Mutating a minibinder against Xre

The target is the HTH-type transcriptional regulator Xre.

Target sequence: MSSFSERLKELRLEKRLTQEELAEKFYLNKSSISRYERGQQVPELELLKKIADFFGVGTDFLLGKSDMRIPYKEAPEKTEEDIDLWLSKTDGYKELPEEEREIISSIAKKLLEKHRKEK

Starting binder sequence: SMSPAERAAEAAMIRRILRQLRANLAELQRRLDAVEAIKEARGGKDPELDEALELLYFWMVPVVIQIISRERRLRGLQ

In silico complex, binder last:
Amino acid sequence: MSSFSERLKELRLEKRLTQEELAEKFYLNKSSISRYERGQQVPELELLKKIADFFGVGTDFLLGKSDMRIPYKEAPEKTEEDIDLWLSKTDGYKELPEEEREIISSIAKKLLEKHRKEK
Amino acid sequence: SMSPAERAAEAAMIRRILRQLRANLAELQRRLDAVEAIKEARGGKDPELDEALELLYFWMVPVVIQIISRERRLRGLQ
């Protein structure tokens, strides 16, 4: 099972970020990210959550305690406006063509409508 | 532009991520099927099970988005 240091490095490389670029996102210096990725330091909980949010993963995935990338145990947004905002924050969504984004948005909203009308 | 070695390395990384995402989707589907079976056995209309179904449905969407996005990226490397 991957460690926090291994998962942080993998996620950073997935986004094609240098250690310095990642550090800048969190107002850290490069050496902080380097220590995290070498397993010499672990960030406090508040920073850990911010890092997980930035990568769009659950904190347990980031820590290596789960293979489930998404934080499926947390309640999602529950309105159509919240669904569009939520989708916009999902990794890879903004990079899709507009037509595909519209299809996905329609499917997500239909799933919410269906679920809320079940008896 | 990427060298052949860089393209191969990125493709391998994307395939690994896709395996994770596809496994995640299968697990979500399995949990959804299990919750629906329990709900049916109890005669339907169970607010706690309805909430569990809502969470499972909602989280399947971003998994599918990430699969689609990464499949598109992989095709662009080949």

All structures and binding effects here are computed predictions, not experimental measurements.

Design 1 makes the mutation Asn24Gln in the starting binder, the first baseline. Asn24, in helix 1, touches the target's Met68 and hydrogen-bonds to its backbone at Asp67 and Arg69. Would the binder bind better or worse after Asn24Gln?

Result: Better, by prediction. Gln24 hydrogen-bonds to the target's backbone at Arg69 and Ile70 and to its Tyr72, and lies against Met68, Ile70 and Tyr72. The extra methylene probably lets the amide reach farther along this target loop. Asn24Gln joins the baseline.

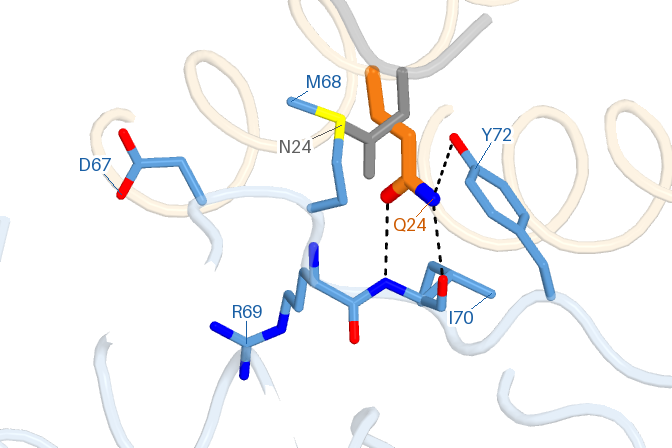
Asn24Gln beside target Asp67, Met68, Arg69, Ile70 and Tyr72, with the old side chain gray, the new one orange and target residues blue. Throughout, dashed lines are the polar contacts of just the one model drawn; the description keeps to bonds found in a majority of the models.

Design 2 combines Ile17Glu and Trp59Met. Ile17, in helix 1, rests on target Glu14 and Arg69. Trp59, in helix 2, touches target Tyr72 and hydrogen-bonds to the Lys73 backbone. Would this variant bind weaker than the baseline, or stronger?

Result: Weaker, the prediction suggests. Glu17 finds no steady partner, while Met59 touches target Met68 and Tyr72 without the backbone bond. Either loss could be responsible, and neither mutation is kept.

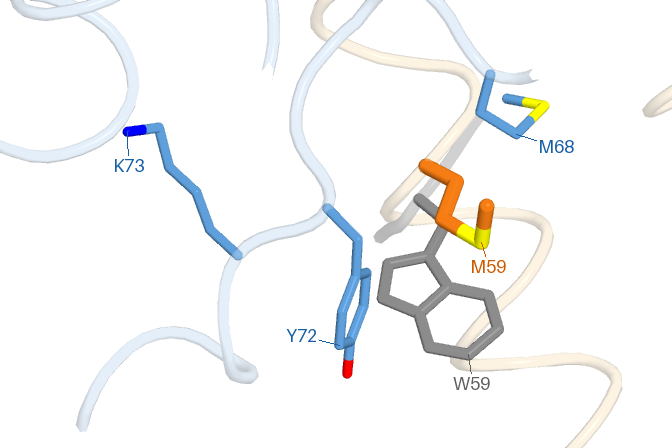
Trp59Met with target Met68, Tyr72 and Lys73.

Design 3 introduces Glu54Tyr in helix 2, where the glutamate leans on target His115. Is Glu54Tyr positive, negative or null for affinity?

Result: Most likely null, as modelled. Tyr54 keeps target His115 and adds Leu111, and binder Glu51 gains a hydrogen bond to His115. The added contacts bring no evident benefit, so the baseline stands.

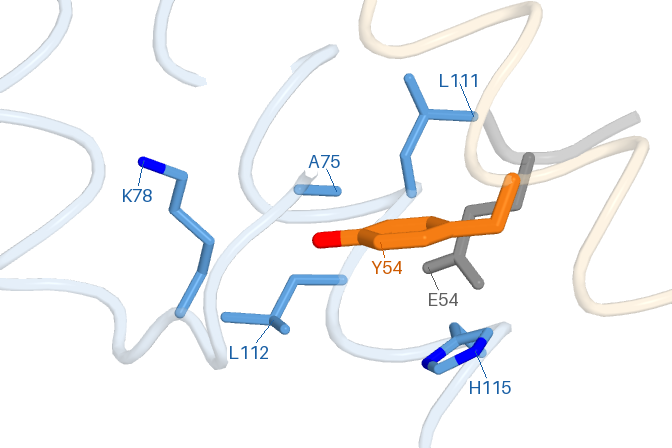
Glu54Tyr with target Ala75, Lys78, Leu111, Leu112 and His115.

Design 4 carries Trp59Asp, replacing the indole that meets target Tyr72 and the Lys73 backbone. Would the binder bind better or worse afterward?

Result: Worse, according to the prediction. Asp59 still touches target Tyr72, but the backbone hydrogen bond is gone. A small carboxylate offers neither the indole's NH donor nor its broad surface, which may explain the decline. Trp59 stays.

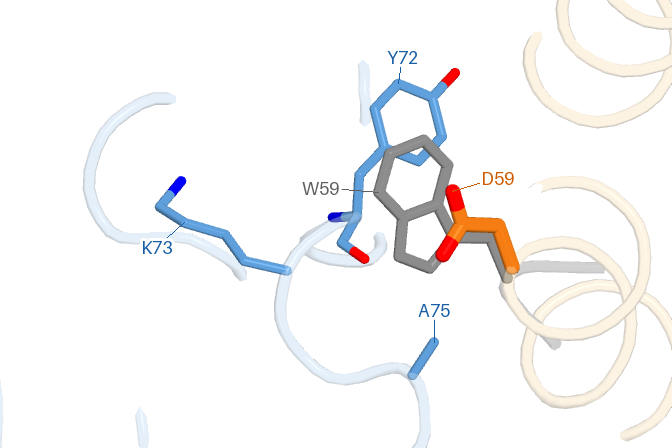
Trp59Asp with target Tyr72, Lys73 and Ala75.

Design 5 makes Trp59Met alone, putting a flexible nonpolar chain where the ring contacts target Tyr72 and Lys73. Would the Trp59Met variant bind weaker than the baseline, or stronger?

Result: Weaker is the expectation. Met59 reaches target Tyr72 but makes no backbone bond, and binder Gln24 and Leu28 lose contact with that tyrosine. Since methionine and aspartate both fall short, the ring's shape or its donor seems to matter beyond simple hydrophobicity. The mutation is dropped.

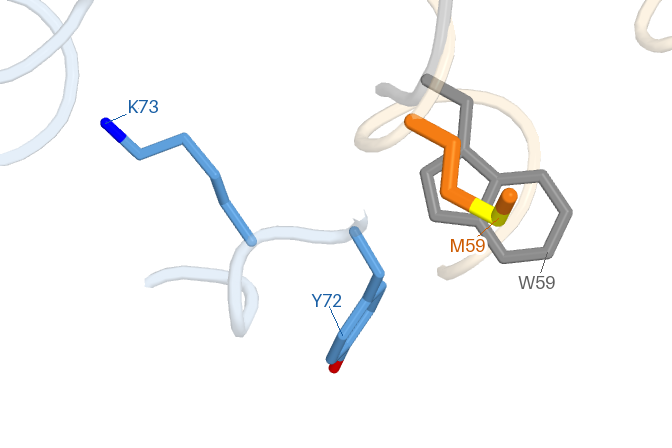
Trp59Met with target Tyr72 and Lys73.

Design 6 pairs Glu54Tyr with Phe58Leu in helix 2. Glu54 touches target His115, and Phe58 sits against target Ala75, Pro76 and Trp86. Is the pair positive, negative or null for affinity?

Result: Null, by prediction. Leu58 keeps the phenylalanine's partners, and Tyr54 meets target Leu111, Leu112 and His115. A smaller nonpolar residue appears adequate at position 58, at least alongside Tyr54. The baseline is unchanged.

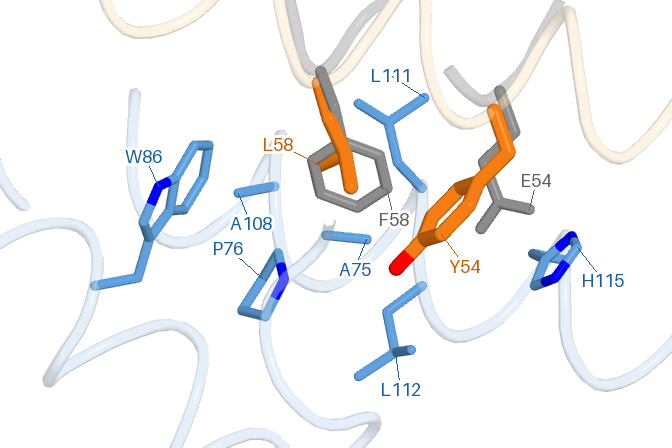
Phe58Leu and Glu54Tyr with target Ala75, Pro76, Trp86, Leu111, Leu112 and His115.

Design 7 makes Ile65Ser and Arg72Val, farther along helix 2. Ile65 nestles against target Thr90, Tyr93 and Ile104, and Arg72 against target Pro97. Would the binder bind better or worse after these mutations?

Result: Neither; predicted binding is similar. Ser65 only grazes the isoleucine's partners and target Leu87, and Val72 just brushes target Leu96 and Glu100. New contacts elsewhere, including a salt bridge from binder Glu54 to target Lys119, might offset the lost packing. Neither mutation is retained.

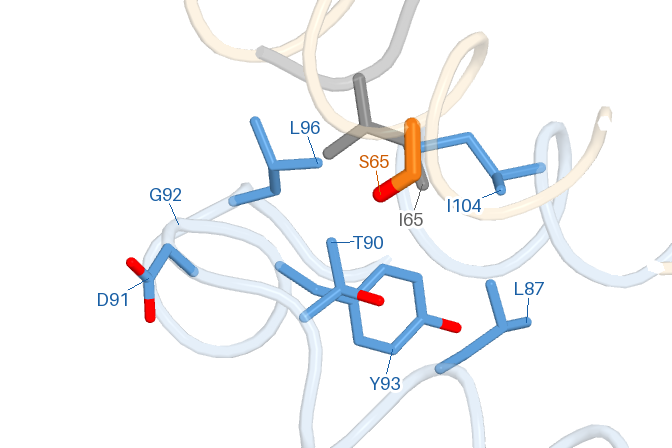
Ile65Ser with target Leu87, Thr90, Tyr93, Leu96 and Ile104.

Design 8 places Arg16Asp and Arg31Leu in helix 1. Binder Arg16 forms salt bridges with target Glu10 and Glu14, though it lies near target Arg69. Binder Arg31 has only a glancing contact with target Tyr72. Would this variant bind weaker than the baseline, or stronger?

Result: Weaker, as computed. Asp16 loses the bridges and puts a negative charge beside target Glu14, while Leu31 has no lasting contact. The charge reversal is a plausible cause, but it is not tested alone. Both arginines stay.

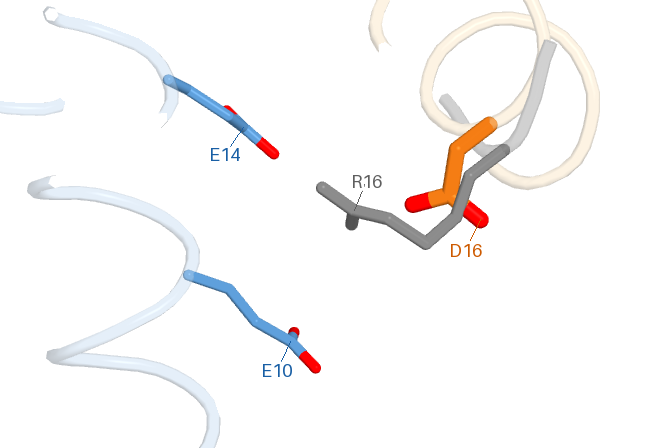
Arg16Asp with target Glu10 and Glu14.

Design 9 carries Gln24Val. Gln24 lies along target Met68, Ile70 and Tyr72, hydrogen-bonding to that tyrosine and to the backbone of Arg69 and Ile70. Is Gln24Val positive, negative or null for affinity?

Result: Strongly negative, by prediction. No reliable bound arrangement emerges, so there are no new contacts to describe. Valine's short, branched side chain cannot form hydrogen bonds and presumably fails to hold the target loop. Gln24 remains.

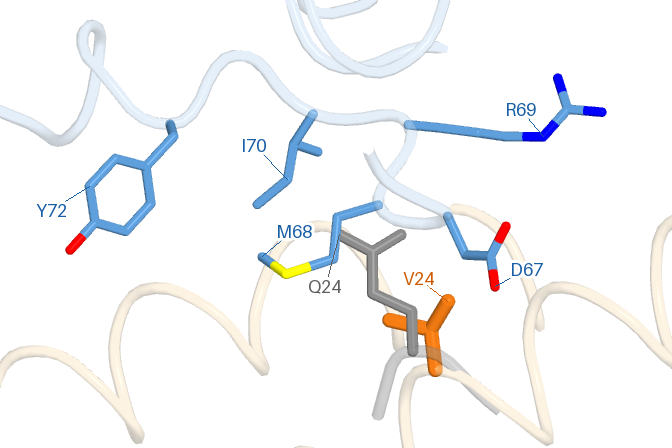
Gln24Val with target Asp67, Met68, Arg69, Ile70 and Tyr72.

Design 10 introduces Gln66Met in helix 2, where the glutamine rests against target Ile70 and Asp91. Would the binder bind better or worse after Gln66Met?

Result: Apparently worse, as modelled. Met66 has the same partners, so its own contacts do not explain the decline. Elsewhere, binder Arg16 loses its bridge to target Glu14 and binder Gln24 parts from target Tyr72, though neither need be the cause. The baseline holds.

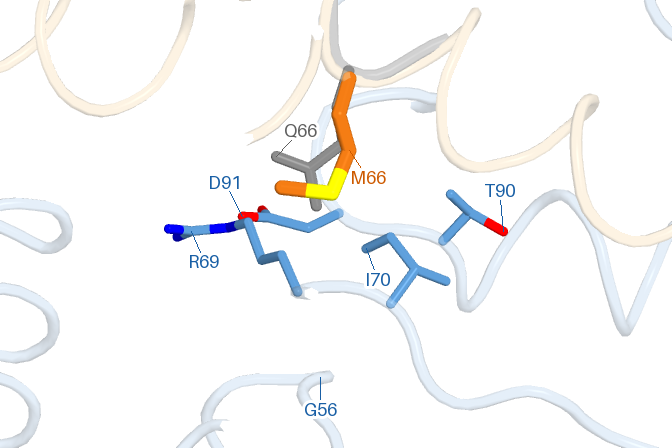
Gln66Met with target Gly56, Arg69, Ile70, Thr90 and Asp91.

Design 11 makes Gln66Leu, replacing that same glutamine beside target Ile70 and Asp91. Would the Gln66Leu variant bind weaker than the baseline, or stronger?

Result: Probably neither; the predictions are roughly equal. Leu66 keeps only target Asp91. Binder Arg16 again loses its bridge to target Glu14, but binder Met13 gains packing and Lys39 pairs with target Glu118. These shifts may balance out, and Gln66 stays.

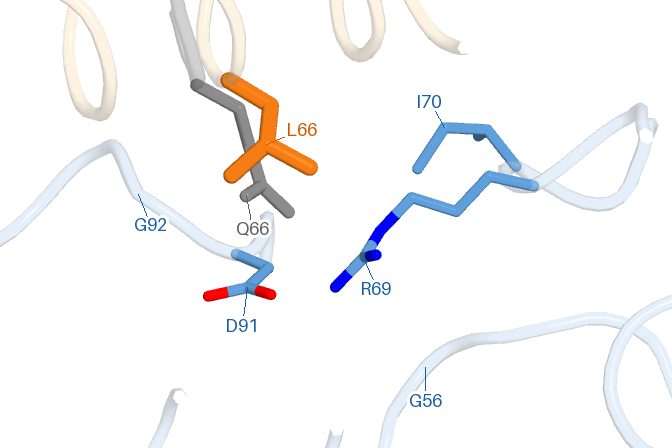
Gln66Leu with target Gly56, Arg69, Ile70, Asp91 and Gly92.

Design 12 carries Gln24Phe, exchanging the amide that bonds to target Arg69, Ile70 and Tyr72 for an aromatic ring. Is Gln24Phe positive, negative or null for affinity?

Result: Negative, with a large predicted loss. The binder cannot be placed on the target with confidence. Both a small and a large nonpolar residue fare badly here, which suggests that the site needs hydrogen bonding. The mutation is discarded.

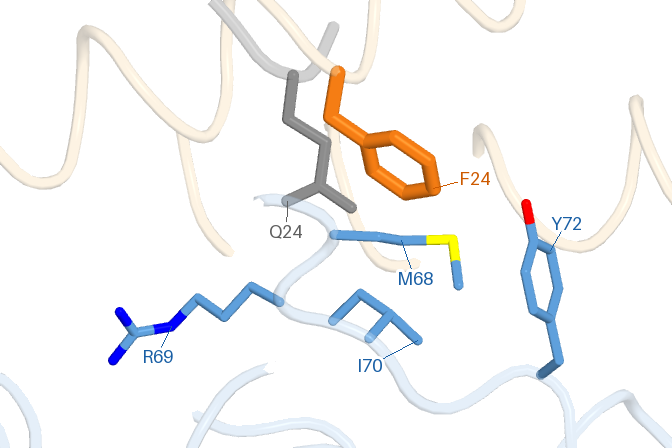
Gln24Phe with target Met68, Arg69, Ile70 and Tyr72.

Design 13 combines Phe58Ile and Gln66Asn. Phe58 touches target Ala75, Pro76 and Trp86, and Gln66 touches target Ile70 and Asp91. Would the binder bind better or worse after both?

Result: Neither; binding is expected to be similar. Ile58 keeps the ring's partners and adds target Leu112. Asn66 stays on target Ile70 and hydrogen-bonds to the Asp91 backbone. Each mutation preserves its position's general chemistry, which may be why little changes. Neither is carried forward.

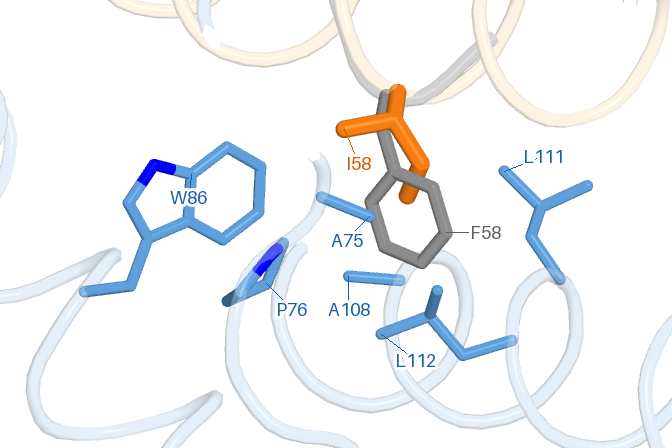
Phe58Ile with target Ala75, Pro76, Trp86, Ala108, Leu111 and Leu112.

Design 14 introduces Ile17Arg in helix 1, where the isoleucine lies against target Glu14 and Arg69. Would the Ile17Arg variant bind weaker than the baseline, or stronger?

Result: Much weaker, by prediction, and no dependable binding geometry is found. Arginine could in principle pair with target Glu14, but it would also bring bulk and positive charge near target Arg69. Compact nonpolar packing seems to suit this spot, consistent with glutamate's lack of steady contact in design 2. Ile17 stays.

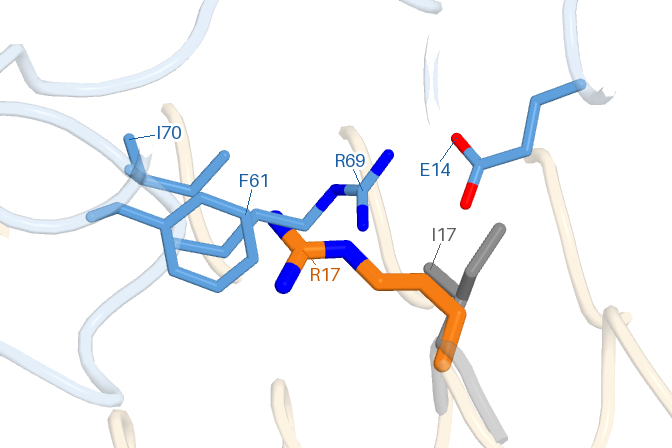
Ile17Arg, laid onto the baseline's pose, with target Glu14, Phe61, Arg69 and Ile70.

Design 15 makes Leu55Lys in helix 2, where the leucine only skims target Lys73 and Ala75. Is Leu55Lys positive, negative or null for affinity?

Result: Positive, with a large predicted gain. Lys55 settles against target Tyr72, which binder Gln24 and Leu28 release. Binder Leu28 and Arg31 now meet target Met68, and binder Lys39 bridges to target Glu118. Lysine may lay its methylenes on the ring while keeping its charge in water, though the surrounding shifts could also contribute. Leu55Lys joins Asn24Gln in the baseline.

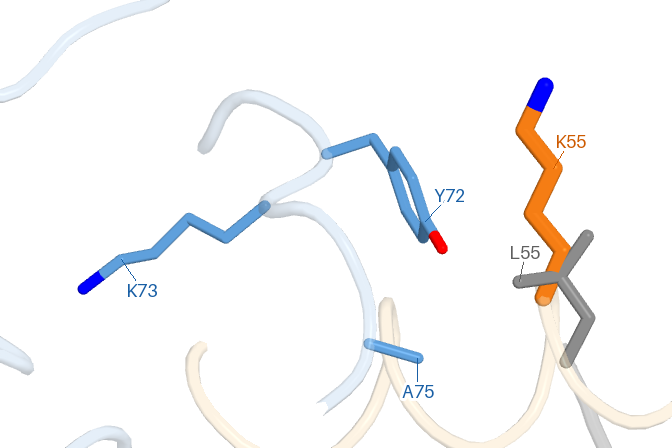
Leu55Lys with target Tyr72, Lys73 and Ala75.

Design 16 pairs Glu51Asp with Glu54Tyr in helix 2. Glu51 has no stable target contact, and Glu54 touches target His115. Would the binder bind better or worse after these mutations?

Result: Better, as modelled. Tyr54 fits against target Ala75, Leu111, Leu112 and His115 and hydrogen-bonds to the Pro76 backbone, while Asp51 sits near the like charge of target Glu77. Spanning the target's loop and helix may help, but Glu54Tyr alone is neutral in design 3, so the gain could depend on Asp51 or Lys55. Both mutations enter the baseline.

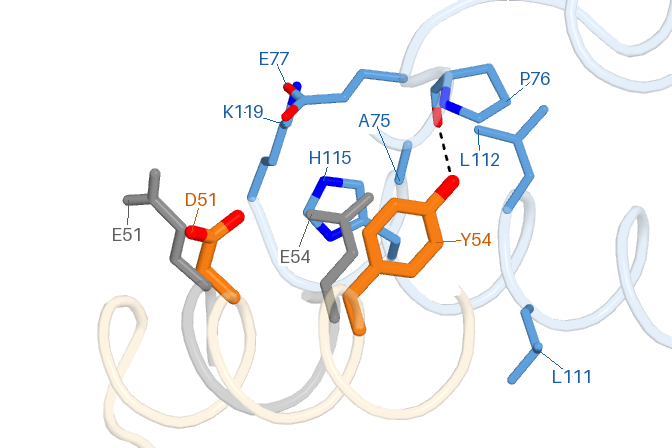
Glu54Tyr and Glu51Asp with target Ala75, Pro76, Glu77, Leu111, Leu112 and His115.

Design 17 carries Trp59Gln. In this baseline, Trp59 contacts target Met68, Pro71 and Tyr72 and hydrogen-bonds to the Ile70 backbone. Would the Trp59Gln variant bind weaker than the baseline, or stronger?

Result: Weaker, the prediction indicates. Gln59 retains only target Tyr72, and binder Tyr54 slips off target Leu111 and Leu112. Glutamine has a donor but apparently cannot reproduce the indole's reach and surface. Trp59 is kept.

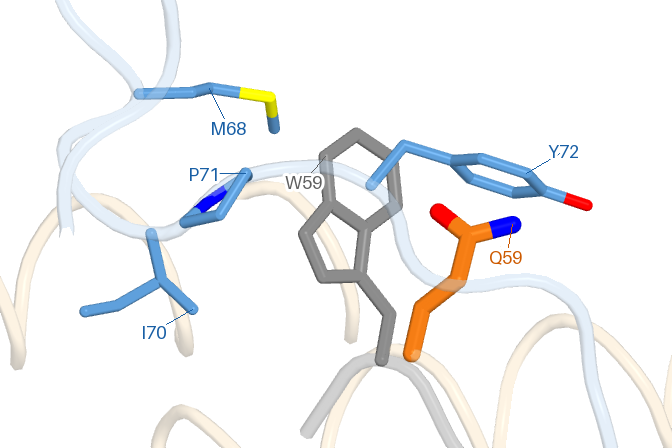
Trp59Gln with target Met68, Ile70, Pro71 and Tyr72.

The best of the series is design 16, carrying Asn24Gln, Glu51Asp, Glu54Tyr and Leu55Lys. It is predicted to bind far better than the starting binder, and its interface is modelled with confidence.

Final binder sequence: SMSPAERAAEAAMIRRILRQLRAQLAELQRRLDAVEAIKEARGGKDPELDDALYKLYFWMVPVVIQIISRERRLRGLQ

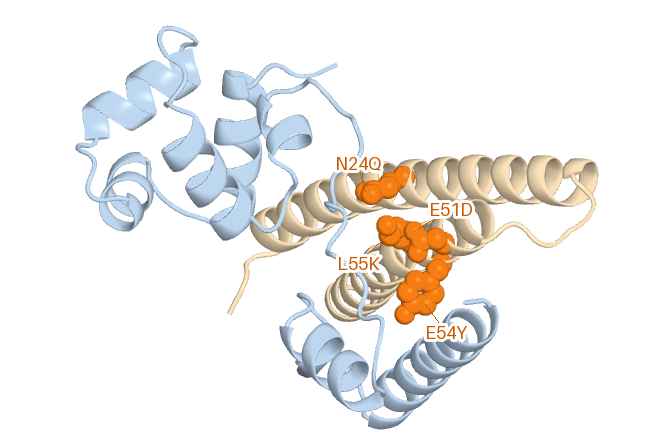
The whole final complex, with the target pale blue, the binder pale orange and the side chains that differ from the start as orange spheres.

Against Xre, the predictions favor a binder that holds the target loop from Met68 to Tyr72 with both helices. Binder position 24 does best with glutamine, whose amide reaches the loop's backbone. Position 59 favors tryptophan, with its broad ring and hydrogen-bond donor, and position 55 favors lysine lying against target Tyr72. Isoleucine at position 17 supplies compact packing on target Glu14 and Arg69.

Nearby, the predictions favor tyrosine at binder position 54, in the company of Asp51 and Lys55, and accept several nonpolar residues at 58 against target Trp86. Positions 65 and 72 tolerate smaller side chains when changed together, and 66 accepts leucine or, alongside Ile58, asparagine. The changes to avoid, on these predictions, are above all valine or phenylalanine at 24 and arginine at 17, followed by replacing Trp59, methionine at 66, and the pairing of Arg16Asp with Arg31Leu, which sets an acid beside the target's Glu14.